Editing a minibinder against a ferredoxin

The target is ferredoxin from Pseudoramibacter alactolyticus.

Target sequence: MPITNGPLPMFRERKRKDNQSHDSKRRKKQMAKAKADTDLCKGCRLCVGVCPVKAIEPLTEVNKKGYEIIRIDEEACIGCGQCYVMCPDYVFTVE

Starting binder sequence: PPSRRERLRILLEKFGELMKRELEYNGEDGAEYMREELKGVRDKSIEEKMEVITELIVDMARSNGDMEAVREARRLYREFIRILRQ

Predicted structure:
Amino acid sequence: MPITNGPLPMFRERKRKDNQSHDSKRRKKQMAKAKADTDLCKGCRLCVGVCPVKAIEPLTEVNKKGYEIIRIDEEACIGCGQCYVMCPDYVFTVE
Amino acid sequence: PPSRRERLRILLEKFGELMKRELEYNGEDGAEYMREELKGVRDKSIEEKMEVITELIVDMARSNGDMEAVREARRLYREFIRILRQ
């Protein structure tokens, strides 16, 4: 099935997925989403500011330690990782 | 004093808007690229994190020919650092 290009990029950069591996990156679109453990949140709001799609909403609800928390709209999230990087309290993970 | 936090939040929102604009130019792969570039940044200071985020915006904006965004990203970075040091 030579689709005219052959497997050139295979041994170049990333040689993985140069061609269509089974489903390795088939979920390439948007499977990475930020998830929040709000029990860790201390209400600094840096994540709200950096989110390019405004998927993170500040709430007035507090966690058990009394800090106002946030909620992330996973459907809106694009998986860029800025909240993960900016949060000093490790509230977010991104798969 | 209470305006410092609000001023920083406003600046971060403007960074977010620039990032959104440049991600739209780059299509769907831009967010994945950002995520990979940011993974090694988690342990850095806030100042270094903002430098990396600014450089990512600038790199995308230059690739997209969006020189207005290049200038704006650099201006926002300087203002963020100035306020952070107050």

All structures and binding outcomes here are predictions drawn from a computed interface, not measurements.

The first mutant is Glu32Ser, and predicted binding is about the same as for the starting design, which remains the reference. Glu32, in the binder's second helix, only grazes target Lys28, and serine makes no lasting contact, so there seems little to lose.

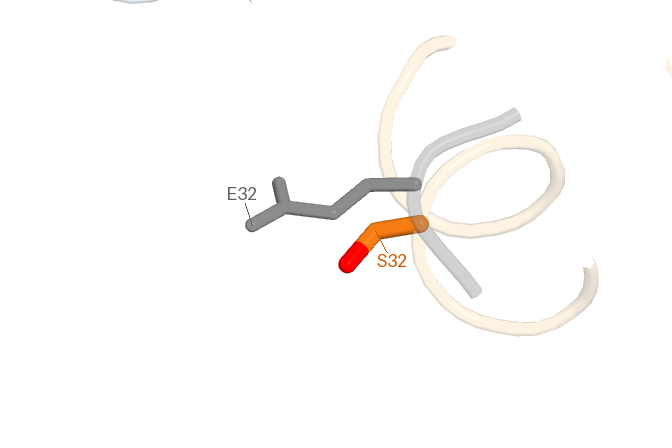
Glu32Ser, with no target residue near enough to draw; close-ups show old side chains in gray, new ones in orange and target residues in blue. Here and below, any dashes link polar atoms that lie close in one sampled model; only those that persist from model to model count as bonds in the text.

Arg9Lys/Lys20Arg/Ile46Phe also leaves predicted binding essentially unchanged. In the first helix, Lys9 brushes target Cys44, Arg45 and Leu46, while Arg20 still rests on target Pro52 but brings its positive charge near target Lys54. In the third helix, Phe46 meets target Met86 as isoleucine does. None is kept.

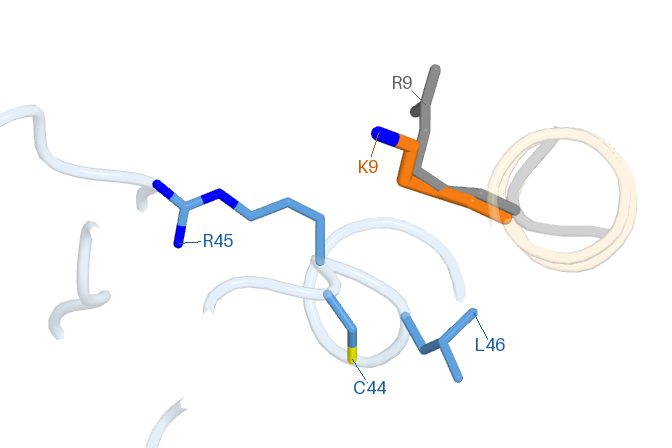
Arg9Lys beside target Cys44, Arg45 and Leu46.

With Gly16Gln/Arg42Met/Lys49Glu, predicted binding is much weaker. In the reference, Gly16 lies near target Val50 and Pro52, and Lys49 hydrogen-bonds to the backbone of target Val85. The binder's loop residue Arg42 lies against target Tyr84 and Tyr90 and bonds to the backbone of target Phe92. The mutant cannot be placed reliably on the target, so no single edit can be blamed.

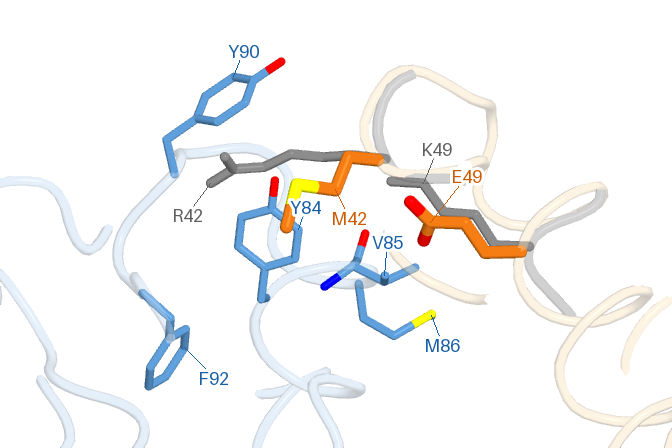
Arg42Met and Lys49Glu overlaid on the reference pose, with target Tyr84, Val85, Tyr90 and Phe92.

Ala31Leu/Leu38Tyr, both in the second helix, makes predicted binding stronger. Leu31 offers more nonpolar surface to the same target residues, Ile78 and Cys80. Tyr38 keeps leucine's contacts with target Gly81, Gln82 and Val85, reaches Cys80 and adds a hydrogen bond to Gln82. The binder shifts, bringing its Tyr33 against target Arg14 and losing a backbone bond between its Arg35 and target Cys80. Either edit could account for the gain, and both enter the reference.

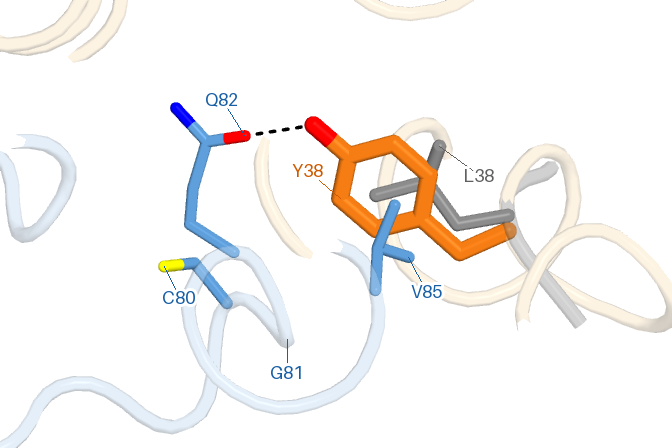
Leu38Tyr with target Cys80, Gly81, Gln82 and Val85.

Arg42Tyr/Ser63Leu weakens predicted binding sharply. Tyr42 still lies against target Tyr84 and Tyr90 but lacks arginine's bond to the Phe92 backbone. The binder moves, and its Asp43 loses a hydrogen bond to target Tyr90. New packing by Leu63, in the third helix, against target Pro7 and Leu8 evidently does not compensate.

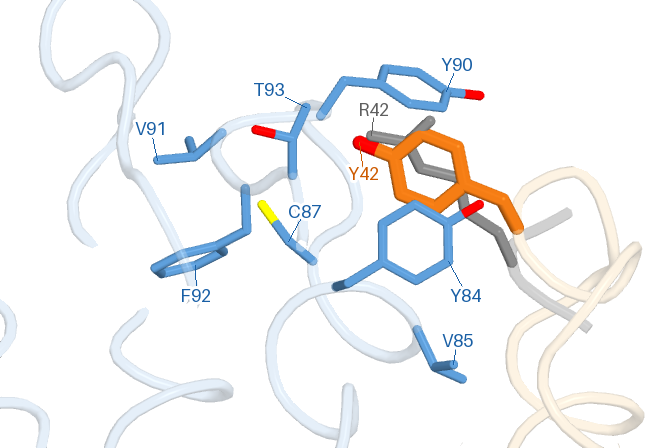
Arg42Tyr among target Tyr84, Tyr90 and Phe92.

For Arg42Met/Glu55Arg/Asp59Ser, predicted binding is weaker. Met42 likewise keeps both target tyrosines and gives up the backbone bond. In the third helix, reversing the charge at 55 removes a salt bridge to target Arg12, while position 59 makes only glancing contact either way. Both lost polar interactions are plausible causes.

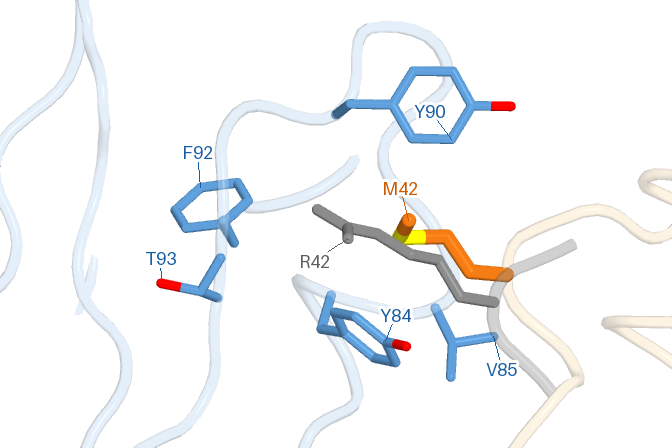
Arg42Met with target Tyr84, Tyr90 and Phe92.

The single edit Ile53Met gives stronger predicted binding. Isoleucine at this third-helix position scarcely reaches target Gln82 and Met86, whereas methionine settles against both and against target Val50. Its longer, flexible side chain probably fills space that the branched isoleucine leaves open. Met53 joins the reference.

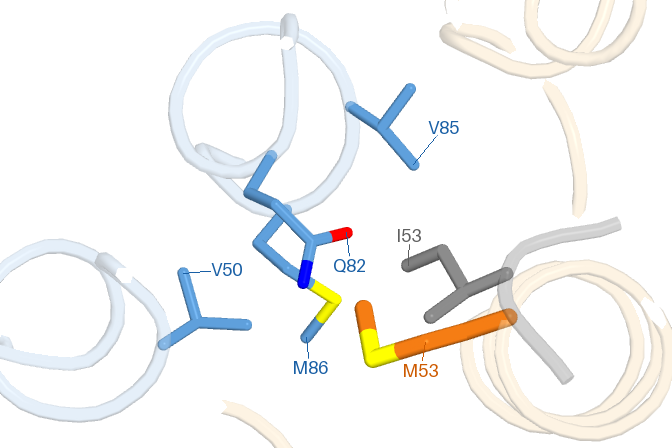
Ile53Met with target Val50, Gln82, Val85 and Met86.

Glu13His/Gly16Lys, in the first helix, comes out weaker in predicted binding. Glu13 has packing and a backbone hydrogen bond with target Gly49, which His13 only skims. Lys16 gains contact with target Val50, Cys51 and Pro52, but the binder's Arg9, Leu12 and Met19 all lose contacts. A long side chain replacing glycine may prop the helix away from the surface.

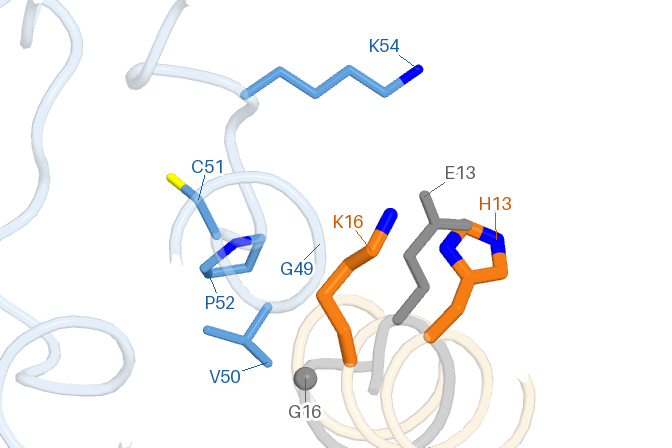
Gly16Lys and Glu13His near target Gly49, Val50, Cys51 and Pro52.

With Lys49Phe/Met60Phe, both in the third helix, predicted binding is far weaker. Phe49 touches target Val50, Gln82, Val85 and Met86 but cannot make lysine's bond to the Val85 backbone. The binder shifts, parting its Tyr38 from target Gly81, its Arg42 from target Phe92 and its Met50 from target Met86. The ring may be crowding its neighbors. Position 60 has no stable target contact in either form, though it could affect the binder's fold.

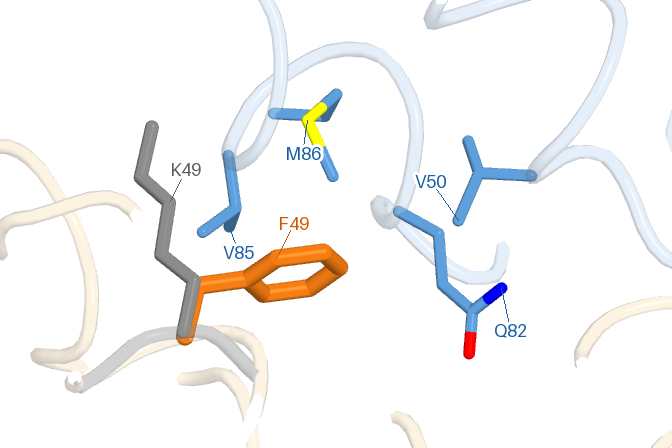
Lys49Phe with target Val50, Gln82, Val85 and Met86.

Asp29Glu/Ser63Arg makes no appreciable difference to predicted binding. Both original residues lightly touch target Phe11. Glu29 adds a hydrogen bond to the backbone of target Arg12, and Arg63 leans on target Leu8. The contacts do not explain why these additions bring no benefit, and the reference stays as it is.

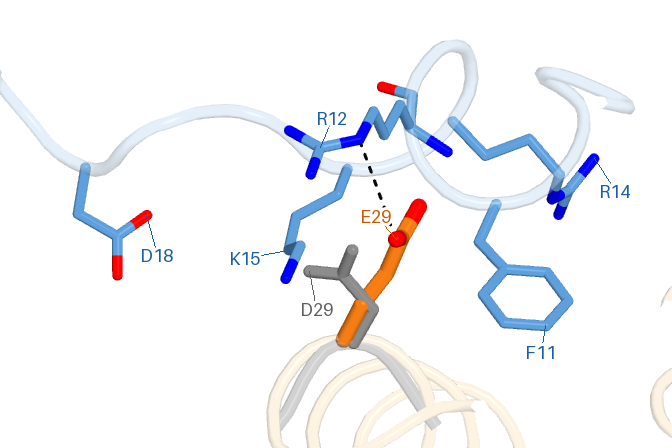
Asp29Glu near target Phe11, Arg12 and Lys15.

Met19Asn/Arg42Phe leads to much weaker predicted binding. In the reference, Met19 covers target Pro52, a nonpolar job for which asparagine is poorly suited, and a phenylalanine side chain at 42 cannot donate arginine's hydrogen bond. Either could matter, but the mutant's placement is too uncertain to read new contacts.

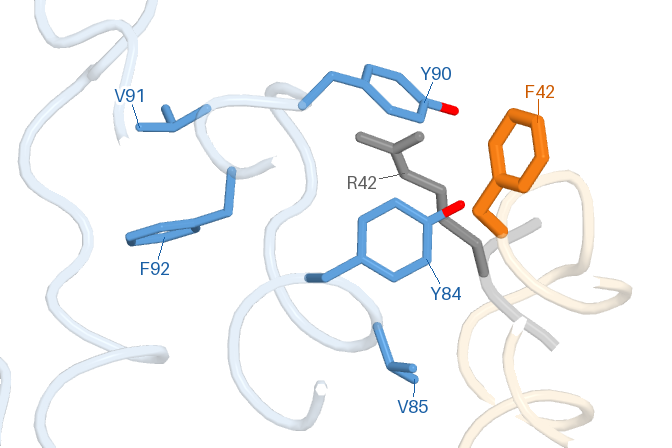
Arg42Phe with target Tyr84, Tyr90 and Phe92.

Next comes Tyr33Ala/Tyr38Phe, whose predicted binding is far weaker. Ala33 loses the ring's contacts with target Phe11 and Arg14. Phe38 retains packing against target Gly81, Gln82 and Val85 but has no hydroxyl to bond to Gln82, and the binder shifts. The cost of the missing ring cannot be separated from that of the missing hydroxyl.

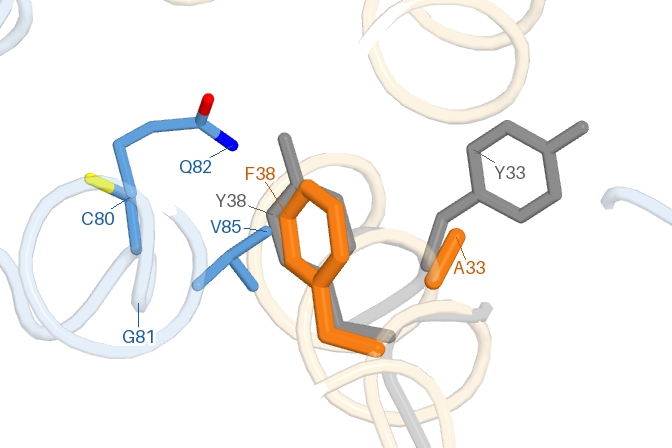
Tyr38Phe and Tyr33Ala, with target Cys80, Gly81, Gln82 and Val85.

Arg35Lys/Tyr38Arg also weakens predicted binding greatly. Arg35 hydrogen-bonds to the backbone of target Gly79, while lysine, despite its matching charge, finds no steady partner. Arg38 bonds to the backbone of target Cys80 but abandons Gln82, and the binder's Met53 comes off target Met86. Side-chain shape and reach seem to matter along this stretch.

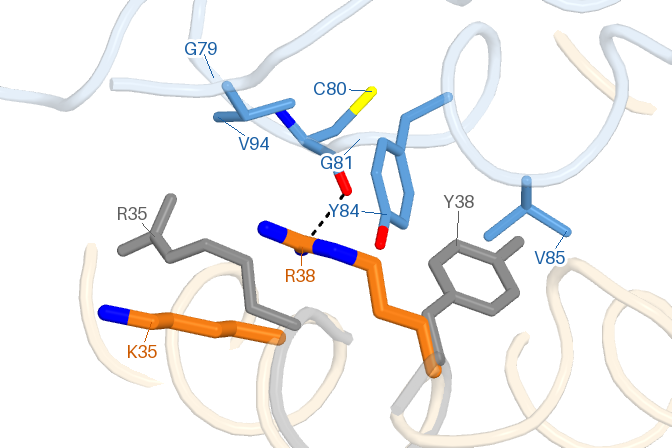
Tyr38Arg and Arg35Lys near target Gly79, Cys80, Gly81 and Val85.

For Arg35Ile/Asp43Gln, predicted binding is weaker. Ile35 trades the bond to target Gly79 for packing against target Cys80, and Gln43, in the binder's loop, loses aspartate's hydrogen bond to target Tyr90. Binder Met53 again loses target Met86. The added nonpolar contact appears to be a poor exchange.

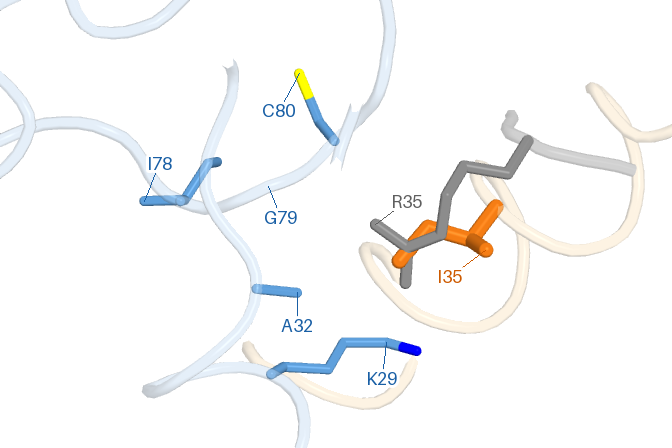
Arg35Ile with target Ala32, Ile78, Gly79 and Cys80.

Ile46Met/Leu56Ile, in the third helix, yields stronger predicted binding. Position 46 rests on target Met86 before and after, position 56 has no lasting target contact, and binder Glu13 loses its backbone bond to target Gly49. These contacts do not explain the gain. Both edits are carried into the reference.

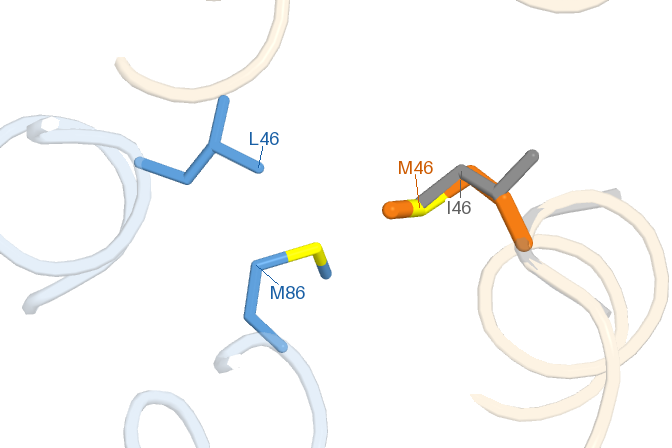
Ile46Met beside target Leu46 and Met86.

With Met53Glu alone, predicted binding is weaker. Glutamate hardly engages target Val50, Gln82 and Met86, all of which methionine sits against. The binder shifts, and its Leu12 and Met46 also lose target Met86. A charged group is probably unwelcome in this largely nonpolar patch.

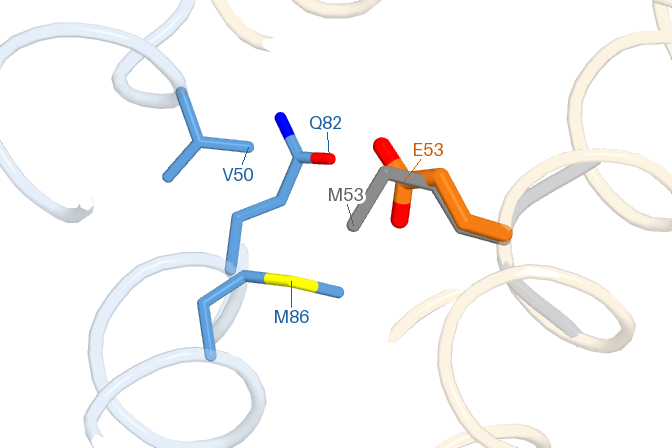
Met53Glu with target Val50, Gln82 and Met86.

Leu12Ala/Glu17Asp/Lys20Gly strengthens predicted binding and becomes the reference. All three edits shorten first-helix side chains. Ala12 keeps target Leu46 but gives up Val50 and Met86, and Gly20 retains little of lysine's contact with target Pro52. Asp17 forms a salt bridge to target Lys54, where glutamate has no steady partner. As the binder resettles, its Arg9 gains target Leu46 and a bond to the target Cys44 backbone, and its Leu23 meets target Pro52, although its Asp43 and Lys49 lose their hydrogen bonds. The salt bridge, a better seated helix or both may be responsible.

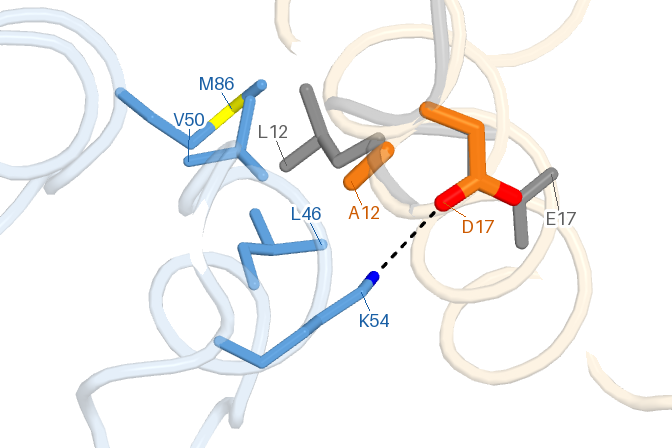
Leu12Ala and Glu17Asp with target Leu46, Val50, Lys54 and Met86.

That mutant is the best design overall, with far stronger predicted binding than the start and a confidently modelled interface. It carries Leu12Ala/Glu17Asp/Lys20Gly/Ala31Leu/Leu38Tyr/Ile46Met/Ile53Met/Leu56Ile.

Final binder sequence: PPSRRERLRILAEKFGDLMGRELEYNGEDGLEYMREEYKGVRDKSMEEKMEVMTEIIVDMARSNGDMEAVREARRLYREFIRILRQ

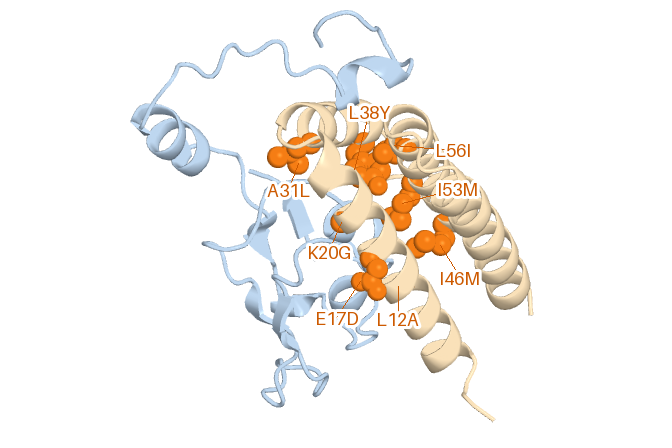
The final complex, with the target in pale blue, the binder in pale orange and side chains that differ from the start as orange spheres.

The predictions favor a binder that covers the target's Val50, Gln82, Val85 and Met86 with flexible nonpolar side chains. The clearest case is methionine at binder position 53, which beats both isoleucine and glutamate in single edits. The other preferences are inferred from combined edits. They point to tyrosine at 38 to hydrogen-bond with target Gln82, leucine at 31 over target Ile78 and Cys80, arginine at 35 to reach the target backbone at Gly79, and possibly an aromatic ring at 33. Arginine also looks preferable at 42, against target Tyr84 and Tyr90: every mutant replacing it fares worse, although its bond to target Phe92 is absent from the final model. Along the first helix, the predictions favor small residues at 12, 16 and 20, with aspartate at 17 facing target Lys54.

They argue against a negative charge at 53, and more tentatively against bulk at 16, a ring at 49 and the loss of hydrogen-bonding groups at 35, 38 and 42. Extra contact at one position is a poor guide when its neighbors lose theirs.